# Fitting a nanobody to a mixed surface on a prophage protein

This site posed a problem of mixed chemistry: nonpolar side chains lay beside histidines, amides, charged groups and exposed backbone. A binder had to cover hydrocarbon without leaving buried polar groups short of hydrogen bonds. The target was a prophage protein from Enterobacterales, possibly a single domain of it.

Target sequence: MTSVLNIDEQLSNVQAVMTALRAMNATVHSVMLKGSQPVIRIARNGHCAKLIENGVARYVLNGVNNNGRFRQGEFEQHGCRIIWSESLH

Starting nanobody: QVQLVETGGGLVQPGGSLRLSCAASGFSISYNDMGWARQVPGKGLEWVSRITVLGLKYYQDSVKGRFTISRDNAKSTVYLQMNSLKPEDTAVYYCAKDRYVYGRRGYLWGQGTQVTVSS

Predicted complex (target, then binder):
């Protein structure tokens, strides 16, 4: 139903998305299963800028860490949230 | 100057096949979700199939197993292979680009191509 996939369905969705990301030469750093949808963190790559340019992805967070200012990009596919971080020098 | 042009429609007998093409210009189909919708006579517009940026494919239940969406990024073209066609598949088929601006989602449509399935 609308709010919750069971764990098996979430894992199946993650596998499909990871396979597709690897086919695009994206490096997956981690997968987090909590809340109602998985979060997949990838390394920043050339696709990220194009996803932003085409309106598929958006920046959803700005912050500061020990390395300076950063922002997080994000898009959603197949019930998974895909994120990456960028330094703002 | 974004443009979607559908071709490949026609008259076909039940059980037959057609391949629809959607030629896209003015944007990259590699970095946009693309899809097909249809206008069935006497009914509203209904989605048929989608292919996402990551290449994941989705189908309306009534066409699953009979229709296959694909794309050729080098030719900027999206395809819909329609097999085992039935009279209820008769419709105008539209290619769609998923438009996402300022957190709002909308679609850009082509002009459509007529598919008629009849004895």
């Amino acid at each position: 139903m609308t709010s919750v996939l069971n764990i098996d369905e979430q894992l199946s969705n993650v596998q499909a998305v990871m396979t597709a990301l690897r086919a695009m030469n994206a490096t997956v750093h981690s997968v987090m299963l909590k809340g109602s949808q998985p979060v997949i963190r990838i390394a920043r790559n050339g696709h990220c800028a194009k996803l932003i340019e085409n309106g598929v992805a958006r920046y959803v967070l700005n912050g500061v860490n020990n390395n300076g200012r950063f922002r997080q990009g994000e898009f959603e596919q197949h019930g998974c949230r895909i994120i990456w971080s960028e330094s703002l020098h | 100057q974004v443009q979607l042009v559908e071709t490949g429609g026609g008259l076909v007998q039940p059980g037959g096949s057609l391949r629809l093409s959607c030629a896209a210009s003015g944007f990259s189909i590699s970095y946009n979700d693309m899809g097909w919708a249809r206008q069935v006579p006497g009914k509203g517009l209904e989605w048929v199939s989608r292919i996402t940026v990551l290449g994941l494919k989705y189908y309306q239940d009534s066409v699953k197993g009979r229709f296959t969406i694909s794309r050729d990024n080098a030719k900027s073209t999206v395809y819909l292979q329609m097999n085992s066609l039935k009279p209820e598949d008769t419709a105008v088929y539209y290619c769609a680009k998923d438009r996402y601006v300022y957190g709002r989602r909308g679609y850009l449509w082509g002009q459509g191509t007529q598919v008629t399935v009849s004895s």

All structures and judgments about binding here came from structure prediction, and none was measured. Residues are numbered sequentially along each chain rather than by an antibody scheme. Each trial was made on the running best and compared with it.

## 1. L56F

Binder L56, in CDR2, initially touched only target H78. With phenylalanine there, predicted affinity rose, and the variant became the running best. The ring kept H78 and reached A16, V17 and A20 on a target helix, while binder D33 gained a hydrogen bond to target Q77. The small alanine side chains probably left a shallow nonpolar surface that a broad ring covered better than leucine.

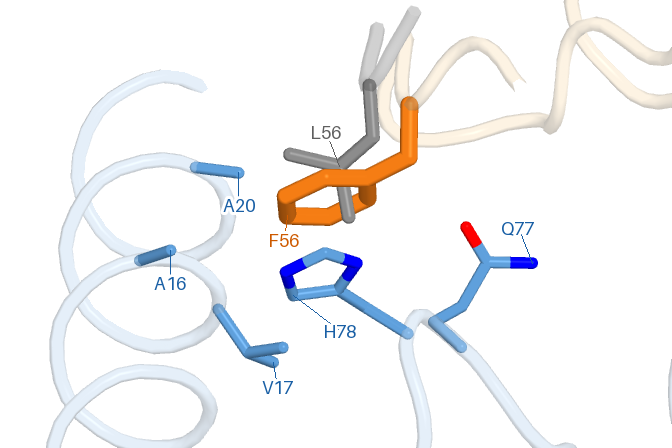
L56F, with the old side chain in gray, the new one in orange, and target A16, V17, A20, Q77 and H78 in blue. Each close-up shows one of several predicted models, with close polar atoms joined by dashes; some don't hold up in repeat predictions, and the text doesn't count them.

## 2. F56N and Y58L

Binder F56 spanned the target helix and H78, while binder Y58 lay against that histidine and hydrogen-bonded to its side chain and backbone. Replacing them with asparagine and leucine made the nanobody far less likely to bind, by the model. No reliable pose emerged. Losing both rings plausibly removed much of the packing around H78, but their contributions could not be separated.

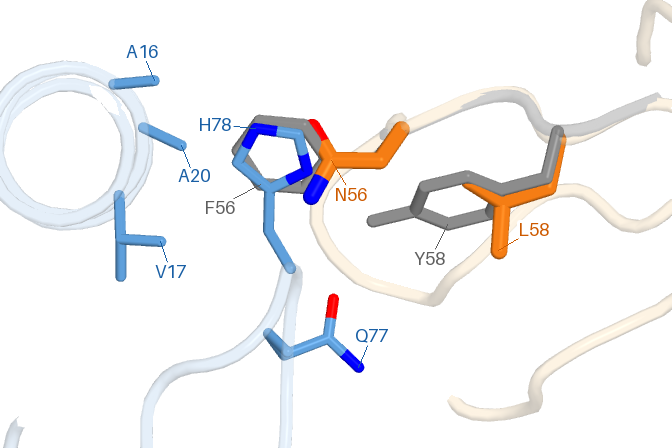
F56N and Y58L, overlaid on the earlier design's pose, with target A16, V17, A20, Q77 and H78.

## 3. L54W and F56T

Binder L54 nestled against target A20, L21, M24 and Q77, next to the helix patch under binder F56. Tryptophan at 54 with threonine at 56 was predicted to impair binding severely. The nanobody could not be placed with confidence. Crowding by tryptophan, lost coverage by the small threonine, or both could have been responsible.

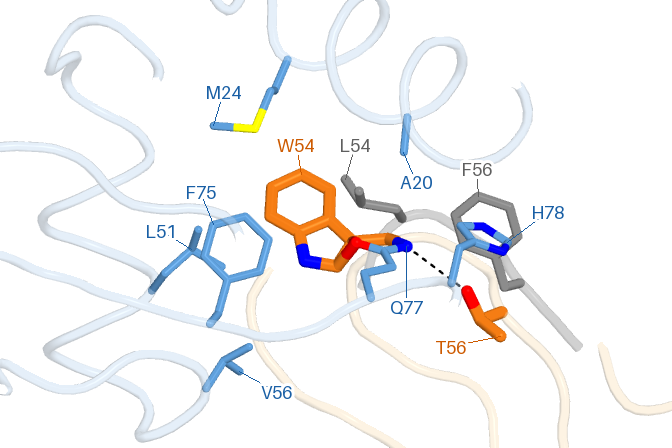
L54W and F56T among target A20, M24, L51, V56, F75, Q77 and H78.

## 4. D33N and Y100W

Binder D33, in CDR1, hydrogen-bonded to target Q77. In CDR3, Y100 touched target V56, A57 and R58 and paired its backbone with that of G55. Predicted affinity increased with the two replacements, and both were carried forward.

Binder N33 retained the bond to Q77. W100 kept the G55 bond and R58 contact, and exchanged its other packing for a hydrogen bond to the target V56 backbone. An indole offers both an NH donor and a wide face for arginine, which may have helped, although neither replacement was tested alone.

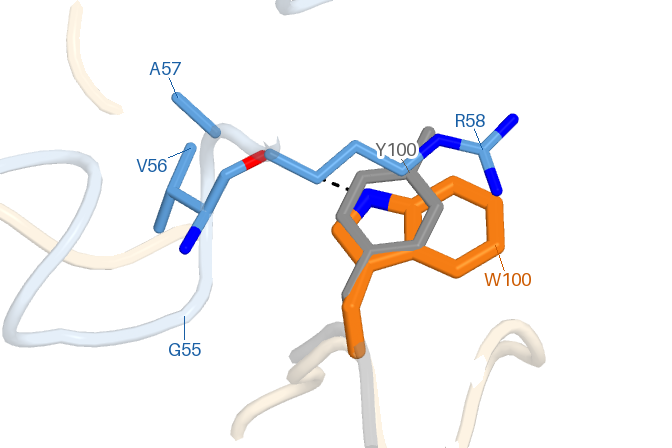
Y100W beside target G55, V56, A57 and R58.

## 5. V53N

Binder V53, in CDR2, rested on target L51 and V56. Predicted affinity fell when it became asparagine, so valine stayed. The amide hydrogen-bonded to target H47 and still touched L51, but left V56. Binder Y31 also lost its own bond to H47 and its packing on target L51 and N54. The new hydrogen bond apparently did not repay the disturbed packing.

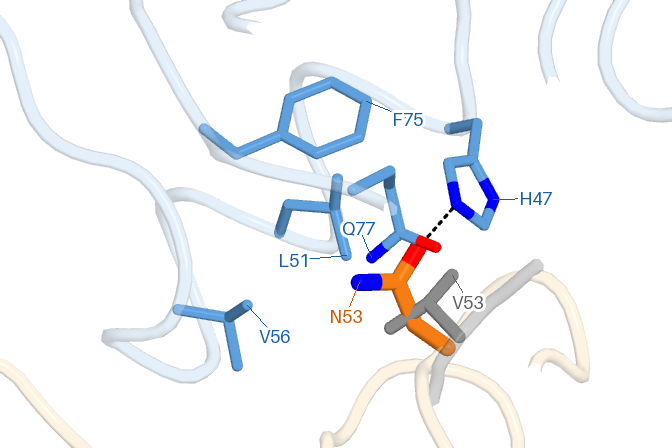
V53N with target H47, L51, V56, F75 and Q77.

## 6. F56Q

Glutamine alone replaced the binder ring that covered target A16, V17, A20 and H78. Predicted affinity decreased sharply. The model gave no trustworthy arrangement from which to read contacts, but a flexible polar amide was presumably a poor match for the helix's methyl groups.

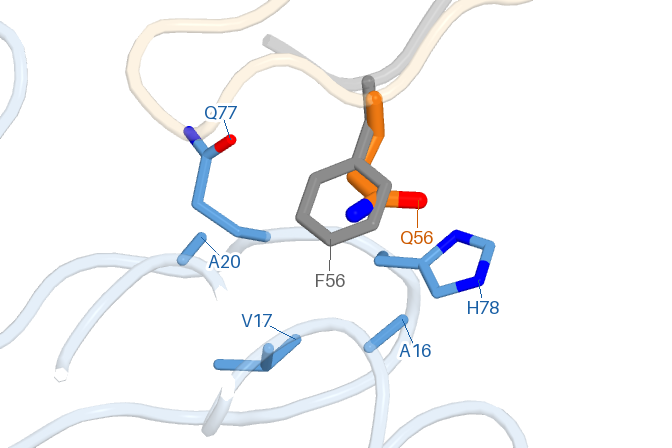
F56Q near target A16, V17, A20, Q77 and H78.

## 7. T52E

Binder T52, in CDR2, made a hydrogen bond to target Q77. Glutamate was predicted to stabilize the complex and joined the running best. It lay along Q77 and hydrogen-bonded to the backbone of target H78, while the backbone of binder V53 picked up a bond to Q77. The longer side chain probably helped by reaching a main-chain partner while Q77 remained engaged.

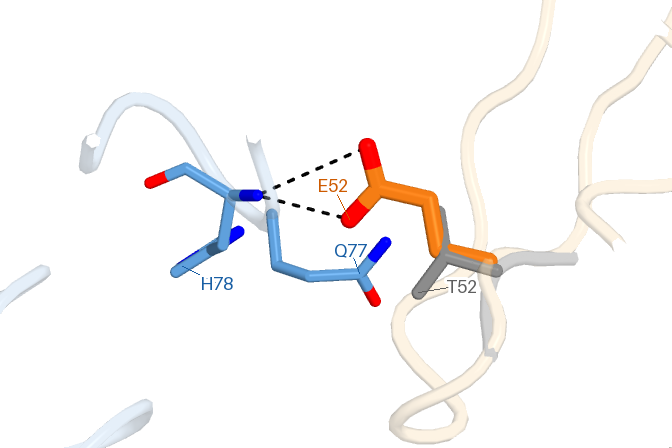
T52E alongside target Q77 and H78.

## 8. F56I

This trial put a branched hydrocarbon, isoleucine, where binder F56 met target A16, V17, A20 and H78. Predicted affinity fell steeply. Isoleucine touched A16 and H78 but missed V17 and A20. Being nonpolar therefore seemed insufficient, and the reach and flat shape of the ring probably mattered too.

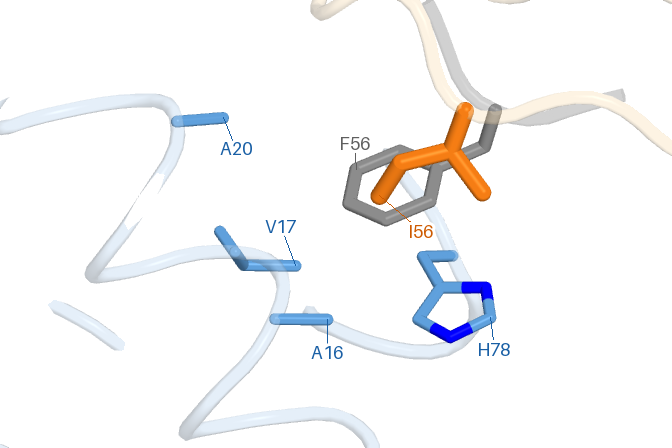
F56I facing target A16, V17, A20 and H78.

## 9. V53I and F56N

Binder V53, against target L51 and V56, grew to isoleucine, while F56 on the helix patch became asparagine. The pair was predicted to destabilize the complex greatly. I53 kept target V56 and its backbone bond to Q77 but lost L51, and binder N56 touched only target H78. Uncovering the helix was the likelier cause, though the effect of isoleucine alone remained unknown.

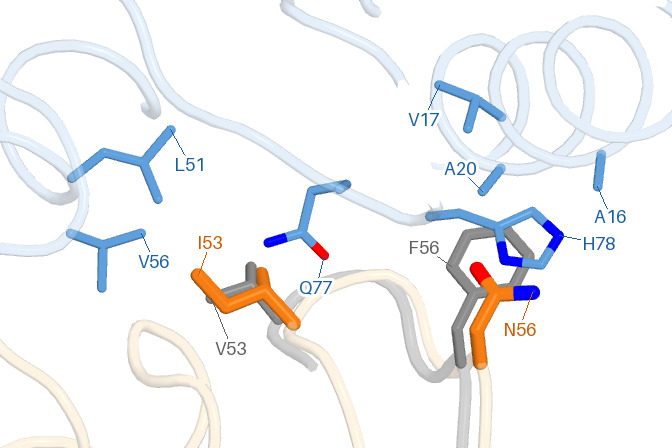
V53I and F56N with target A16, V17, A20, L51, V56, Q77 and H78.

## 10. N33S and Y58R

Binder N33 hydrogen-bonded to target Q77, and Y58 both bonded to and leaned on target H78. With serine and arginine in their places, the nanobody was much less likely to bind, by the model.

Serine made no lasting contact, and arginine only grazed target H78 and G79. Binder E52 and V53 also lost contacts with Q77, and W100 lost its backbone bond to target G55. Together the replacements seemed to loosen the polar network around Q77 and H78.

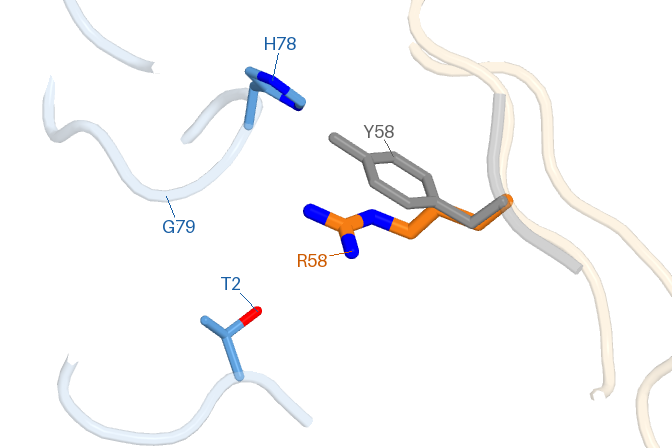
Y58R near target T2, H78 and G79.

## 11. S28D and K57I

Binder S28, in CDR1, merely brushed target N54, and K57, in CDR2, had no consistent partner on the target. The two replacements were predicted to improve binding, giving a new running best.

D28 hydrogen-bonded through its backbone to N54, while I57 stayed out of steady contact. Binder N32 shifted its bond from the side chain of N54 to the backbone, and W100 lost its bond to target G55. CDR1 may have settled more favorably, but the contacts did not clearly explain the gain or assign it to either replacement.

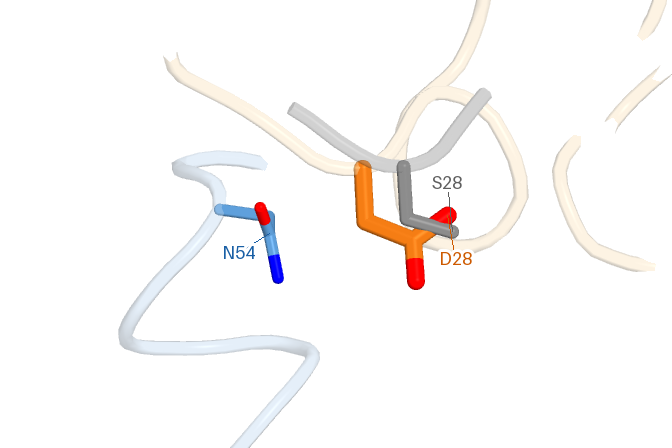
S28D next to target N54.

## 12. V53H and F56N

Histidine replaced binder V53, which touched target L51, V56 and Q77, and asparagine replaced F56 over the helix and H78. Predicted affinity decreased by a wide margin.

H53 hydrogen-bonded to target H47 and Q77 and touched L51 and F75. Binder N56 bonded to target Q77 and the A16 backbone. Meanwhile, the ring's helix packing disappeared, as did the bond from binder Y31 to H47. New hydrogen bonds largely replace bonds to water, so they probably could not offset the lost nonpolar burial.

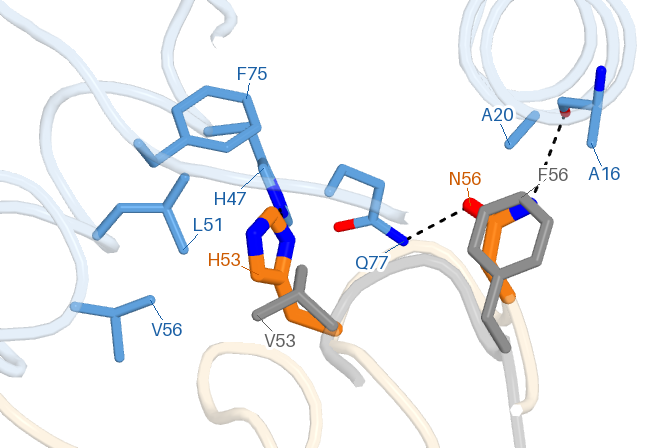
V53H and F56N amid target A16, A20, H47, L51, V56, F75 and Q77.

## 13. Y31E

Binder Y31, in CDR1, lay across target H47, K50, L51 and N54 and hydrogen-bonded to H47. Glutamate was predicted to impair binding and was not kept. It preserved a bond to H47 but packed only against K50, with no salt bridge seen. Binder D28 and N32 also lost their bonds to N54. The tyrosine's value thus appeared to lie in its broad coverage of this second helix.

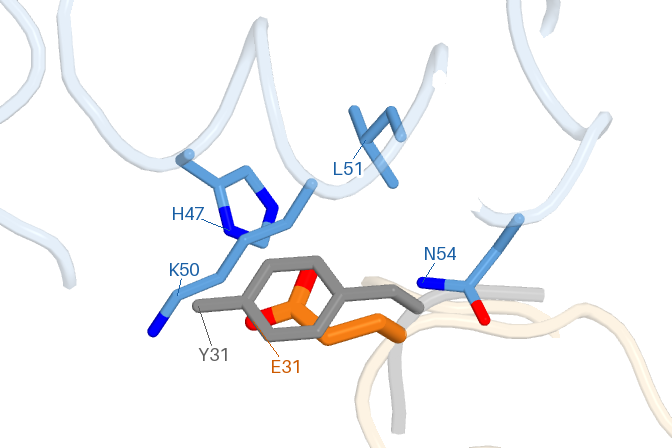
Y31E opposite target H47, K50, L51 and N54.

## 14. F56N

Asparagine now replaced binder F56, the ring over target A16, V17, A20 and H78, with no accompanying change. Predicted affinity fell drastically. N56 touched and hydrogen-bonded to H78 alone, and binder Y58 lost its hold on that histidine. This replacement could therefore have accounted for the large losses in trials 2, 9 and 12, leaving its partners there unjudged.

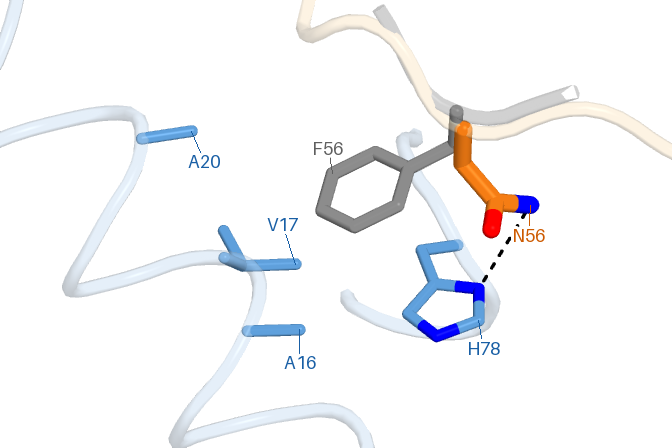
F56N with target A16, V17, A20 and H78.

## 15. N32S

Binder N32 hydrogen-bonded to the backbone of target N54 and touched target V56. Shortening it to serine left predicted affinity about level, and the running best stood. Serine scarcely reached N54, but binder K97 took up a bond to that backbone and W100 gained contact with target A57. These adjustments may have compensated.

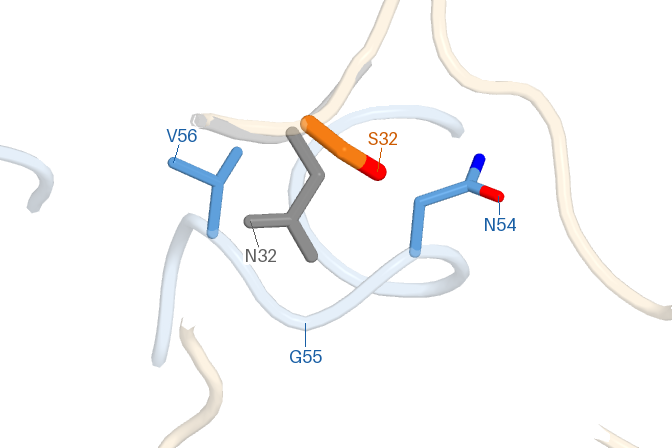
N32S beside target N54, G55 and V56.

## 16. S30E and N32S

Serine again replaced binder N32 at target N54 and V56, this time with glutamate at binder S30, which had no regular target contact. Predicted binding was essentially unchanged, and neither replacement was retained. The contacts shifted as in the previous trial, and E30 found no steady partner, suggesting that its charge stayed in solvent.

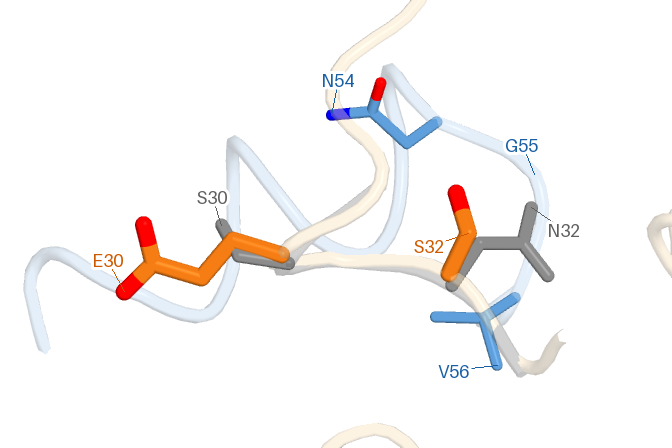
S30E and N32S with target N54, G55 and V56.

## 17. F56H and G103E

Binder F56 covered the helix patch and target H78, while G103, in CDR3, hydrogen-bonded through its backbone to target R58. With histidine and glutamate introduced, predicted affinity decreased, and the running best was kept.

H56 still touched target A16, V17 and H78 but lost A20, and E103 formed a salt bridge with target R58. The loss was milder than with other replacements of F56. A flat ring may have preserved part of the fit, or the salt bridge may have offset some of the cost.

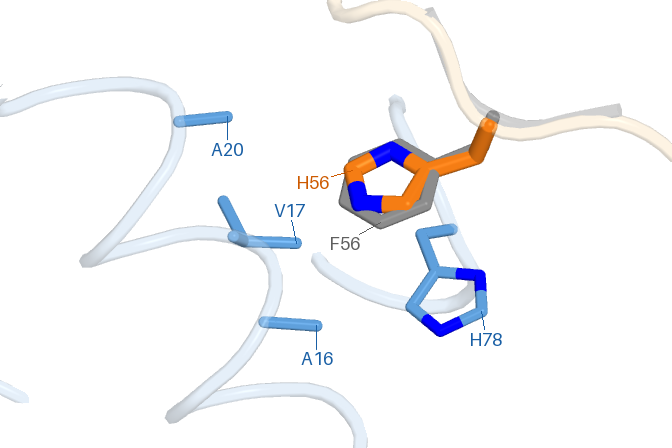
F56H against target A16, V17, A20 and H78.

## What the target wanted from a binder

The overall best came from trial 11 and carried S28D, D33N, T52E, L56F, K57I and Y100W. Its predicted binding was far better than that of the start, and its interface was modelled with confidence.

Final nanobody: QVQLVETGGGLVQPGGSLRLSCAASGFDISYNNMGWARQVPGKGLEWVSRIEVLGFIYYQDSVKGRFTISRDNAKSTVYLQMNSLKPEDTAVYYCAKDRWVYGRRGYLWGQGTQVTVSS

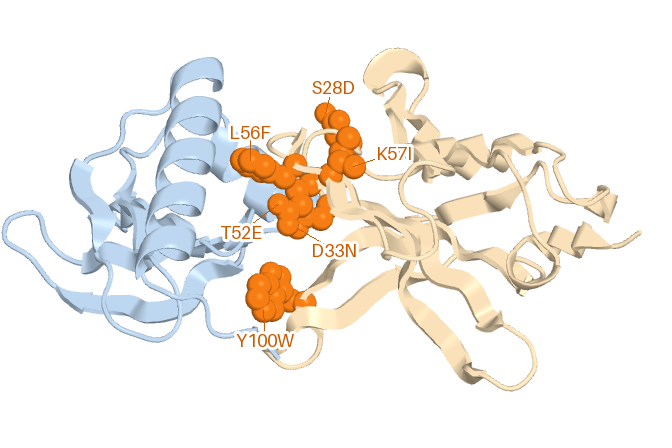
The final complex, with the target in pale blue, the binder in pale orange and side chains that differ from the start as orange spheres.

Above all, the predictions favored a large, flat, nonpolar side chain at binder position 56, where phenylalanine spanned target A16, V17, A20 and H78. Binder L54 extended that patch to target L21 and M24, though it was never varied alone. Around target L51, the model preferred the binder's nonpolar V53 and aromatic Y31.

At target Q77 and H78, the predictions favored well-placed hydrogen-bonding groups: the long E52, together with N33 and Y58. In CDR3, W100 and the G103 backbone met target R58, and R105 formed an untested salt bridge with target E76. Binder positions 30 and 32 tolerated the replacements tried.

The predictions argued against polar or branched aliphatic residues at binder 56, asparagine at 53, glutamate at 31, and serine at 33 combined with arginine at 58. They favored added hydrogen bonds only where the nonpolar cover over the target's helices stayed intact.